# Antibody variants against L-rhamnose mutarotase

The target is L-rhamnose mutarotase: MQRVCFLLKVRRDRIAEYRERHAAVWPEMCEALSATGWHNYSLFLRDDGLLVGYLETEDFAAARSGMEATEVNARWQAEMGPLFESLDGDRPDEAMKPLTEVFHLA

The starting antibody Fv: VH: EVQLVQSGAEVKKPGASVKVSCKASGYTFGHDSFHWVRQAPGQGLEWIGGIFPKYGRIVYRRKFQGRVTMTADTSTSTVYMELSSLRSEDTAVYYCARWLAKTGKLVWGQGTLVTVSS VL: DVQVTQSPSSLSASVGDRVTITCRSSQSIFRLFSVITFSWYLHKPGKAPQLLIYETSNRASGVPDRFSGSGSGTDFTLTISSLQPEDFATYYCMQKSYQRLTFGQGTKVEIK

A model of the two together, with the target as the first chain:
């Protein structure tokens, strides 16, 4: 089981909408995440839009590939994508890049 | 590493169908997807569609919807593409390509020449 | 659907020249759960395409360091810093977005 932590950035002017949308994440989206190996998945939002994601999975590349293969993810991305901006102005294909784990207490 | 070995060249008449195979020797499909890409003479690379065997998902480019069928056989580690109602403009080299979920790389088969002539 | 526009369609250059090929994606590539990736391939007649660059800027194994990739926003670039005789080929960029692959139109590089 891998522990994965990543950062995203929500646009400051869209934070309220982001919170509202995540109060009732689509049941089909939740089912897809579970079925593709996303476990103990939490999103933590700082008031400036910094978003910290944490999950546990057997294989993160496989978990992402599984979400790529679903219809619901395409629909969710169409709705949610506009709420985000690039973190630190970097390359878009580096979104959800795992942070380095430097300590773990079982 | 995985090698992809495709079936041999085919000559077909207009209106016929062709089925091309792509065997991933010595390895399971895992979480990878398999794609078919063609190149007609003097043309660029054109994506036809892809299959995600683990998840039972198939996606076709709209241009080919209704004429293409992609399947996978996990017992032989082989994926297939069948193209029906062939026309002369379907003459091309057809490549299978495996997207490696772990590395984000695309591995190509050797290509299969399909010639459609009267 | 995603469209990828590649330029130029062809070019002629001498051995030792610096060559730059660009691709522009029609789609914002920021995504939550999936990797949208950009890659570059070399294709010679009678051979399968060969991966040069994956994930925008990473050279594939065995690819000479004269090949480099970069990108920002919707714009992506392949650079060959010093063109060699074996580098004449057609080059393609490719964007993978979810379940779909989109290729640029190709750039034929001819050695003068």
């Amino acid at each position: 089981m891998q522990r994965v932590c990543f950062l995203l950035k929500v646009r400051r002017d869209r934070i309220a909408e982001y919170r509202e949308r995540h109060a009732a994440v689509w049941p089909e989206m939740c089912e897809a995440l579970s079925a593709t190996g996303w476990h103990n998945y939490s999103l933590f939002l700082r008031d400036d839009g910094l978003l910290v994601g944490y999950l546990e999975t057997e294989d993160f590349a496989a978990a992402r590939s599984g979400m790529e293969a679903t219809e619901v993810n395409a629909r969710w991305q169409a709705e949610m994508g506009p709420l985000f901006e690039s973190l630190d102005g970097d390359r878009p294909d580096e979104a959800m890049k795992p942070l380095t784990e430097v300590f773990h207490l079982a | 590493e995985v090698q992809l070995v495709q079936s041999g060249a085919e000559v077909k008449k207009p209106g016929a169908s062709v089925k091309v195979s792509c065997k991933a020797s010595g390895y399971t499909f895992g979480h990878d997807s398999f794609h078919w890409v063609r190149q007609a003479p003097g043309q660029g690379l054109e994506w036809i569609g892809g299959i995600f065997p683990k998840y039972g998902r198939i996606v076709y480019r709209r241009k080919f919807q209704g004429r293409v069928t992609m399947t996978a056989d996990t017992s032989t580690s082989t994926v297939y593409m069948e193209l029906s109602s062939l026309r002369s403009e379907d003459t091309a080299v057809y490549y299978c390509a495996r997207w490696l979920a772990k590395t984000g790389k695309l591995v190509w088969g050797q290509g299969t020449l399909v010639t459609v002539s009267s | 659907d995603v469209q990828v526009t590649q330029s130029p369609s062809s070019l002629s250059a001498s051995v030792g020249d610096r060559v730059t090929i660009t691709c522009r994606s029609s789609q914002s590539i920021f995504r939550l759960f999936s990797v949208i990736t950009f890659s570059w391939y070399l294709h010679k007649p009678g051979k399968a395409p060969q991966l040069l660059i994956y994930e925008t800027s990473n050279r594939a194994s065995g690819v000479p360091d004269r090949f480099s990739g970069s990108g920002s926003g919707t714009d992506f670039t392949l650079t060959i810093s010093s063109l060699q005789p074996e580098d004449f080929a057609t080059y393609y960029c490719m964007q993978k977005s979810y379940q779909r692959l989109t290729f640029g139109q190709g750039t034929k590089v001819e050695i003068k």

All structures and binding outcomes described here come from prediction, and none has been measured.

## CDR-L1 and CDR-L2

The first mutant changes L:arginine 31 to leucine in CDR-L1 (H: and L: mark the antibody's heavy and light chains, each numbered sequentially). The mutation is predicted to be beneficial. The starting design cannot be placed reliably on the target, whereas the mutant settles with L:Leu31 just grazing the target's Leu8, Gln77 and Met96. With so little contact, the gain may come mostly from removing a charge from partly nonpolar surroundings. This mutant becomes the incumbent, the best design so far and the basis for the next mutation.

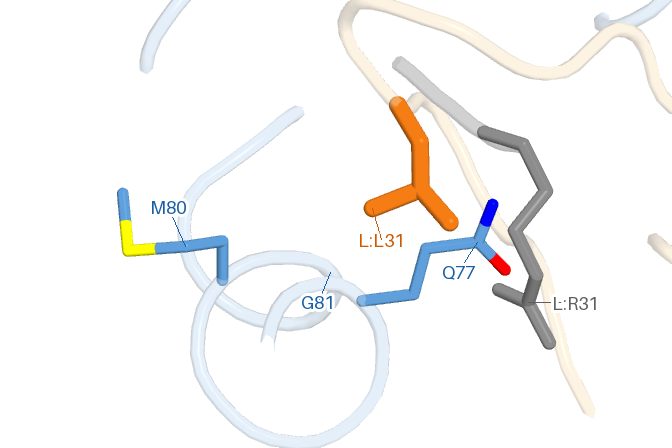
L:arginine 31 to leucine, with the old side chain in gray, the new one in orange and the target's Gln77, Met80 and Gly81 in blue. Each close-up shows one of several predicted models, with close polar atoms joined by dashes; some don't hold up in repeat predictions, and the text doesn't count them.

In CDR-L2, changing L:threonine 56 to glutamate ranks worse than the incumbent. L:Thr56 forms a hydrogen bond with Asp93 in a target loop, and with glutamate there is no dependable model of the complex. Replacing a hydroxyl donor with a carboxylate probably both removes that bond and brings negative charges together. Threonine stays.

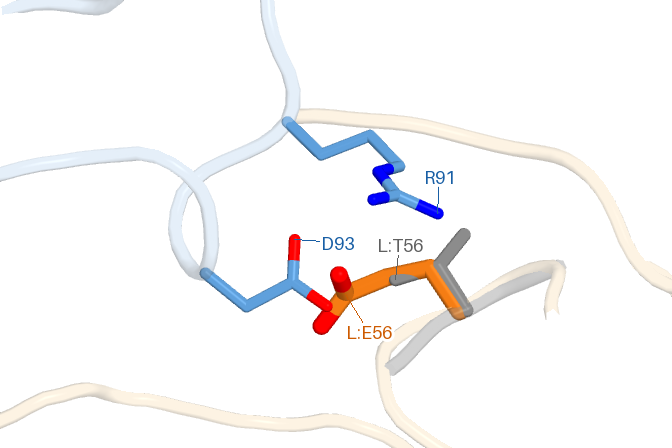
L:threonine 56 to glutamate, laid onto the earlier design's pose, near the target's Arg91 and Asp93.

## CDR-L3 beside the target's Glu68

With L:tyrosine 98 to lysine, in CDR-L3, predicted binding is far weaker. L:Tyr98 lies against the target's Glu68, Ala74 and Gln77 and hydrogen-bonds to the backbone of Met67, Glu68, Thr70 and Ala74. The lysine mutant has no well-defined binding mode. A long, flexible cation may be costly to accommodate here, even with an acidic residue nearby.

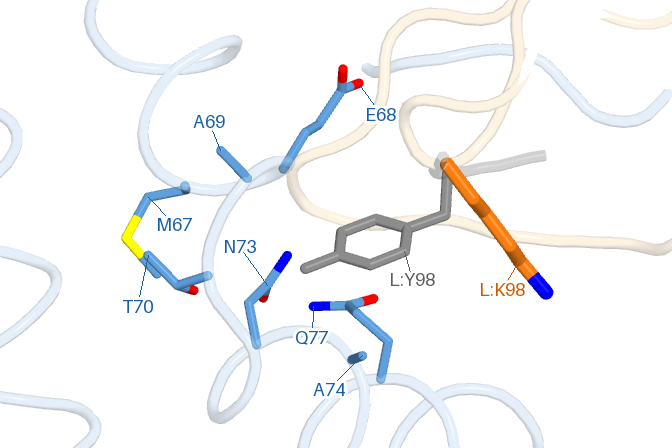
L:tyrosine 98 to lysine, with target residues including Glu68, Thr70, Ala74 and Gln77.

Changing L:tyrosine 98 to phenylalanine is also expected to reduce affinity, though less severely. Phenylalanine keeps the ring but lacks the hydroxyl that can bond to the target's backbone, and the antibody's placement again becomes uncertain. One reading is that a ring beside these polar backbone groups fits poorly unless it also offers them a hydrogen bond. The incumbent is unchanged.

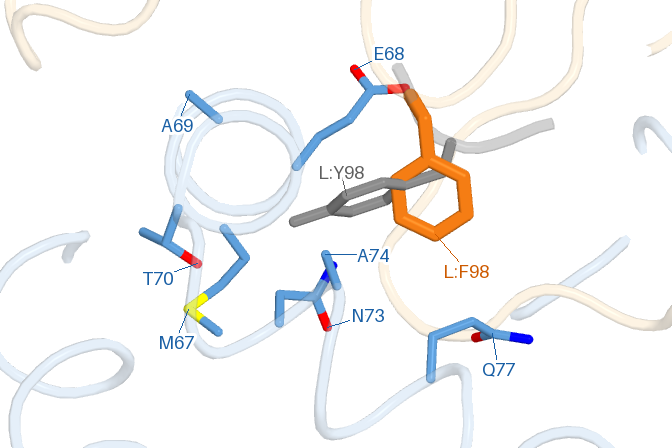
L:tyrosine 98 to phenylalanine, beside the target's Met67 through Thr70, Asn73, Ala74 and Gln77.

## Near the target's Pro92 and Ala69

The modelled interface improves when CDR-L1 takes the mutation L:isoleucine 36 to asparagine. L:Ile36 has only marginal contact with the target's Asp93, and L:Asn36 similarly skims Pro92 and Asp93. The clearer changes are along the loop, where L:Phe30 gains a backbone hydrogen bond to the target's Gln77 and packing against Ala95. A neutral amide may suit this acidic edge better than a branched hydrocarbon and help the loop settle. Asparagine is carried forward.

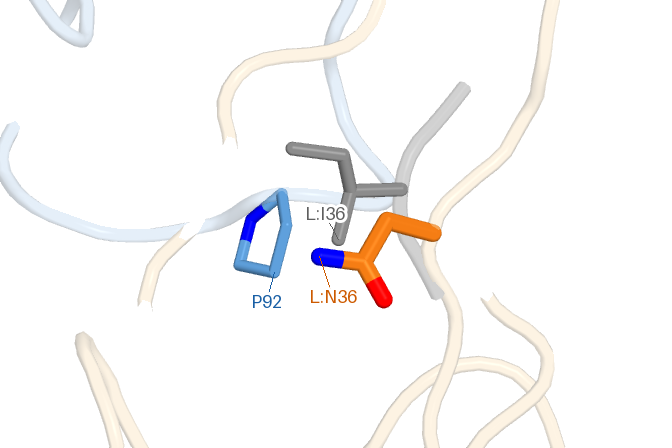
L:isoleucine 36 to asparagine, next to the target's Pro92.

In CDR-H2, H:phenylalanine 52 to tyrosine is expected to enhance affinity. H:Phe52 rests against Glu68 on a target helix. H:Tyr52 keeps that contact, extends it to Ala69 and adds a hydrogen bond to Glu68, plausibly because the ring already holds the new hydroxyl near an acceptor. Elsewhere, L:Phe30 picks up contact with the target's Glu85, and L:Tyr98 gains a hydrogen bond to the backbone of the target's Ala74. This mutant is the new incumbent.

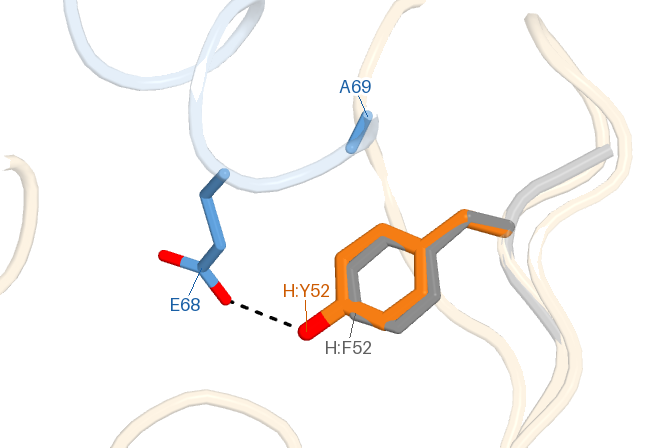
H:phenylalanine 52 to tyrosine, with the old binder laid onto the new pose, beside the target's Glu68 and Ala69.

## Light-chain loops around the target's Gln77 and Phe84

Changing L:leucine 32 to isoleucine in CDR-L1 is predicted to be neutral. L:Leu32 contacts the target's Phe84 and makes a backbone hydrogen bond to Gln77. Isoleucine preserves both and adds packing against Gln77 and Met80, while L:Gly73 gains a backbone-to-backbone bond with the target's Asp90. However, H:Arg57 loses its salt bridge to the target's Glu71, and L:Phe30 and L:Tyr98 lose hydrogen bonds to the target's Gln77 and Asn73, respectively. The gains and losses appear to cancel, and leucine stays.

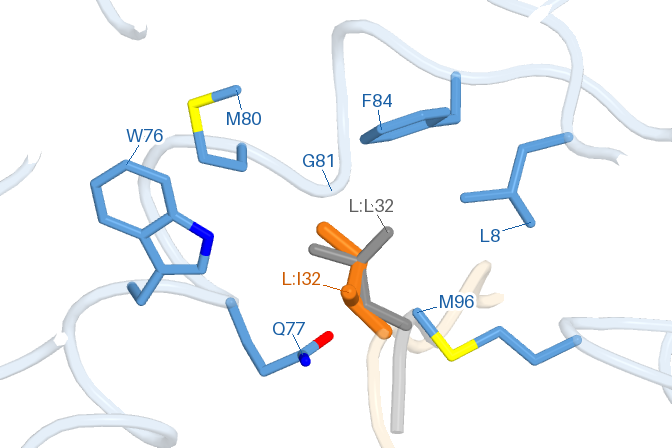
L:leucine 32 to isoleucine, among target residues including Gln77, Met80 and Phe84.

The mutant with L:leucine 32 to tryptophan ranks worse. The indole reaches the target's Leu8, Leu43, Trp76, Gln77 and Phe84, and the residue keeps its backbone bond to Gln77. Nearby L:Phe30, though, loses its own bond to that glutamine and its contact with the target's Glu85. The bulky ring may gain its packing at the expense of the loop's overall fit, so a better-packed residue need not mean a better interface.

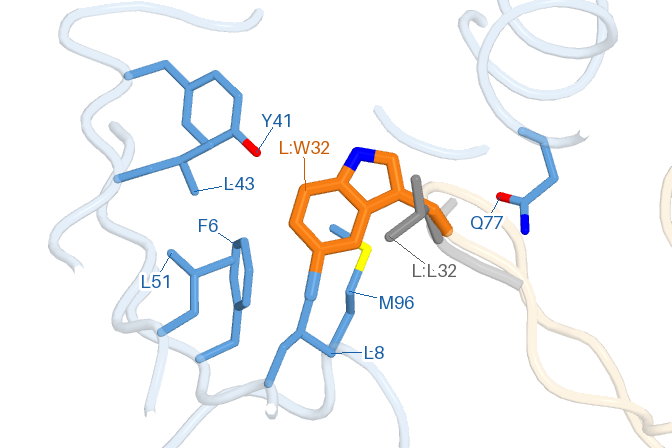
L:leucine 32 to tryptophan, with target residues including Leu8, Tyr41, Leu43 and Gln77.

Back in CDR-L3, L:tyrosine 98 to serine makes predicted binding stronger. In the incumbent, the tyrosine lies against the target's Glu68, Asn73 and Ala74, bonding to Asn73 and the Ala74 backbone. Serine only brushes Glu68, but CDR-L1 finds new partners: the backbones of L:Phe33 and L:Ser34 bond to the target's Arg64, and L:Ser34 trades its hydrogen bond to the target's Glu68 for one to Asn73. L:Phe30 gives up contact with the target's Glu85.

A small polar residue may free Asn73 and leave room for CDR-L1, which neither lysine nor phenylalanine would do, although those were tried on an earlier incumbent. Serine is carried forward.

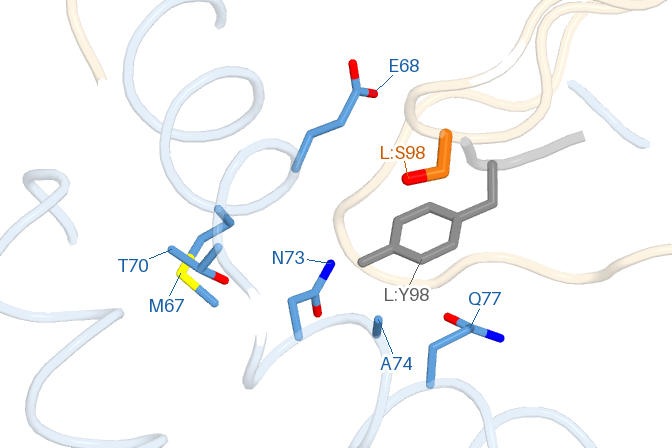
L:tyrosine 98 to serine, near target residues including Glu68, Asn73 and Ala74.

In CDR-L1, L:phenylalanine 30 to glutamate is predicted to be deleterious. L:Phe30 sits on a nonpolar patch formed by the target's Leu8, Phe84 and Ala95, with its backbone bonded to Gln77. Glutamate makes only glancing contacts in that area. L:Leu32 gains packing against the target's Gln77, but L:Phe33 loses its backbone bond to the target's Arg64. A carboxylate is probably a poor substitute for an aromatic ring on this greasy surface, and the incumbent stands.

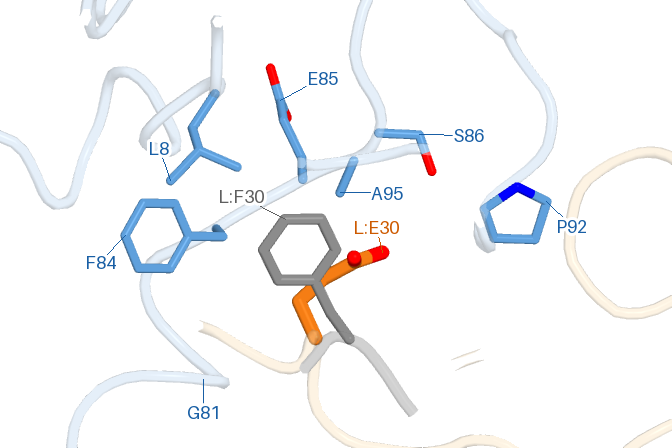
L:phenylalanine 30 to glutamate, with target residues including Leu8, Phe84 and Ala95.

On changing L:leucine 32 to serine, the modelled interface deteriorates sharply. Leucine's contact with the target's Phe84 and backbone bond to Gln77 give way to faint contacts with Phe6, Leu8, Trp38, Tyr41 and Met96. L:Phe30 loses its hold on the target's Leu8 and Gln77, and L:Phe33 its bond to the target's Arg64. New contacts from L:Val35 and L:Gln99 do not compensate. Together with isoleucine and tryptophan, this suggests that a medium-sized hydrophobic side chain seats the loop best.

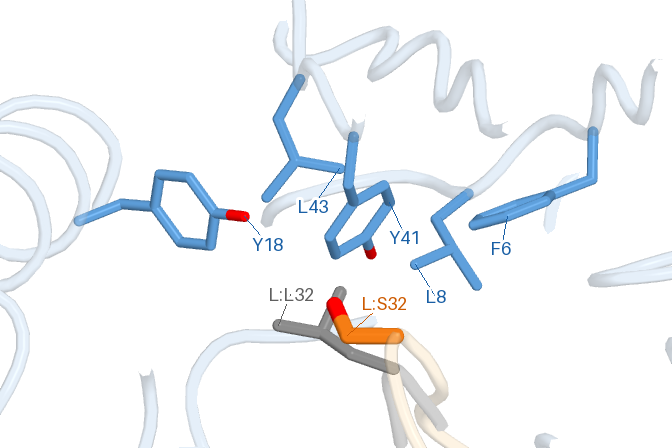
L:leucine 32 to serine, with the old binder laid onto the new pose, near the target's Phe6, Leu8, Tyr18, Tyr41 and Leu43.

## CDR-L1 beside the target's Pro92 and Asp93

Changing L:asparagine 36 to aspartate is expected to reduce affinity. Asparagine lightly touches the target's Pro92 and Asp93, and aspartate only Asp93. Along the loop, L:Phe30 loses contact with the target's Ala95, L:Leu31 moves from the target's Gln77 to Asp93, and L:Phe33 loses its bond to the target's Arg64, against which L:Val35 now rests. Since the two side chains have almost the same shape, a negative charge near Asp93 is the likely cause.

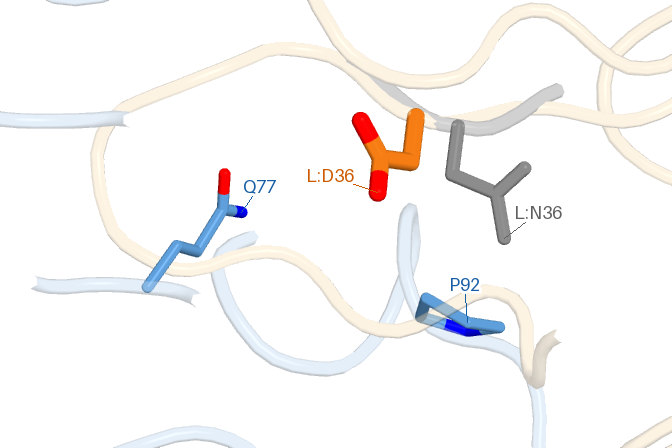
L:asparagine 36 to aspartate, with the target's Gln77 and Pro92.

With L:asparagine 36 to valine, the design ranks far worse. Valine skims the same target residues as asparagine, so its own contacts do not explain the drop. L:Val35 gains contact with the target's Asp93 but loses its backbone bond to Glu68, L:Phe33 comes off the target's Tyr41, and L:Ser34 loses its bond to the target's Asn73. Like the original isoleucine, valine is nonpolar and beta-branched, which may favor a less suitable loop shape. Asparagine stays.

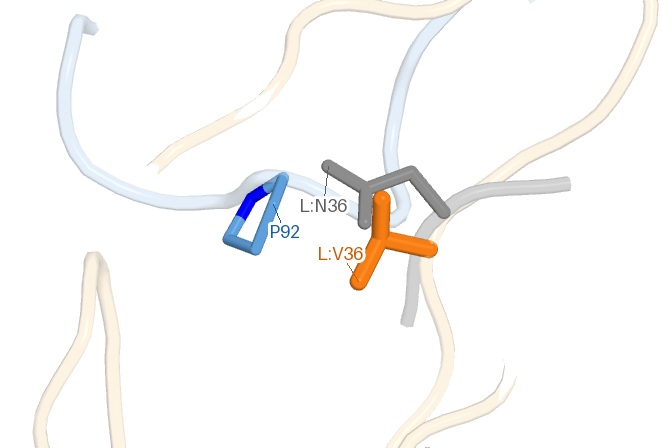
L:asparagine 36 to valine, beside the target's Pro92.

## CDR-L1 against the target's helices

Predicted binding is weaker after changing L:leucine 31 to aspartate. In the incumbent, L:Leu31 lies against the target's Gln77, whereas aspartate only grazes Asn73, Gln77 and Met96. Its neighbors suffer too: L:Phe30, L:Leu32 and L:Phe33 lose interactions with the target's Gln77, Phe84 and Tyr41, respectively, although L:Phe33 and L:Gln99 gain others. Since arginine also ranks below leucine, this position seems to disfavor charge of either sign.

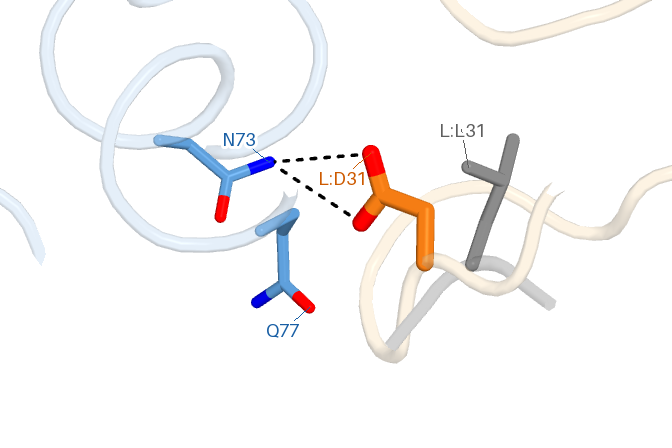
L:leucine 31 to aspartate, near the target's Asn73 and Gln77.

The mutation L:serine 34 to arginine is predicted to be strongly deleterious. L:Ser34 fits against the target's Glu68, hydrogen-bonds to Asn73 and bonds through its backbone to Arg64. L:Arg34 instead brings a positive charge close to that target arginine. The antibody shifts, breaking the salt bridge from H:Arg57 to the target's Glu71 and the contacts from L:Phe30 to the target's Gln77 and Ala95, while L:Gln99 finds new backbone partners. Repulsion and bulk probably both contribute, and serine is retained.

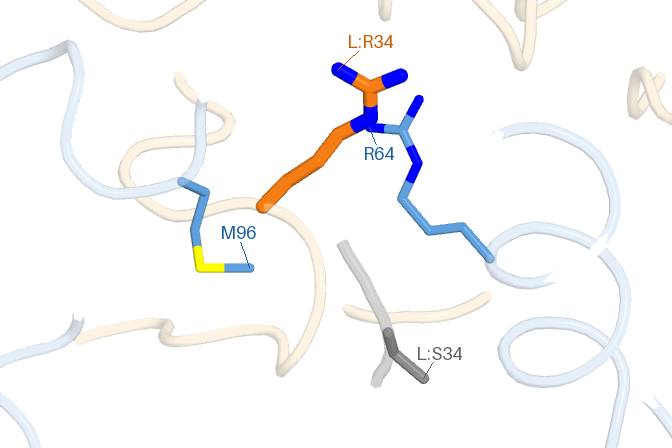
L:serine 34 to arginine, with the old binder laid onto the new pose, beside the target's Arg64 and Met96.

## The whole interface

The best design of the series carries L:Leu31, L:Asn36, L:Ser98 and H:Tyr52. It ranks far better than the start, and its interface is predicted with confidence.

Its sequence: VH: EVQLVQSGAEVKKPGASVKVSCKASGYTFGHDSFHWVRQAPGQGLEWIGGIYPKYGRIVYRRKFQGRVTMTADTSTSTVYMELSSLRSEDTAVYYCARWLAKTGKLVWGQGTLVTVSS VL: DVQVTQSPSSLSASVGDRVTITCRSSQSIFLLFSVNTFSWYLHKPGKAPQLLIYETSNRASGVPDRFSGSGSGTDFTLTISSLQPEDFATYYCMQKSSQRLTFGQGTKVEIK

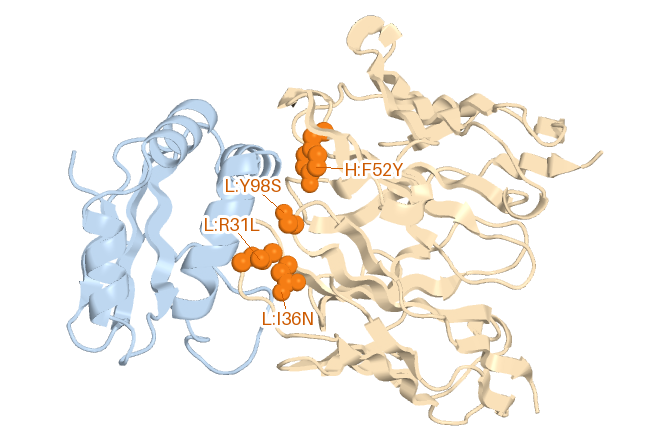
The whole final complex, with the target in pale blue, the binder in pale orange and the side chains that differ from the start as orange spheres.

The predictions favor a binder built around a hydrophobic stretch of CDR-L1: an aromatic ring at L:Phe30, an uncharged side chain at L:Leu31, and leucine or isoleucine at L:32. L:Phe33, which was not varied, nestles among the target's Met29, Leu33, Trp38, Tyr41, Met67, Asn73, Trp76 and Met96. Small, neutral polar residues at L:Ser34, L:Asn36 and L:Ser98 appear to let this loop keep its backbone bonds to the target's Arg64, Glu68 and Gln77.

Around that core, the models favor partners for the target's acidic residues. Glu68 pairs with H:Tyr52 and L:Lys96, Glu71 with H:Arg57, and Asp93 with L:Thr37 and L:Thr56. Of these partners, only H:52 and L:56 were varied, and both fare better with the hydroxyl-bearing residue.

The predictions argue against negative charge at L:30, L:36 and L:56, either charge at L:31, and long cations at L:34 and L:98. They also disfavor a bare phenyl ring at L:98, beta-branched hydrophobic residues at L:36, and side chains much larger or smaller than leucine at L:32.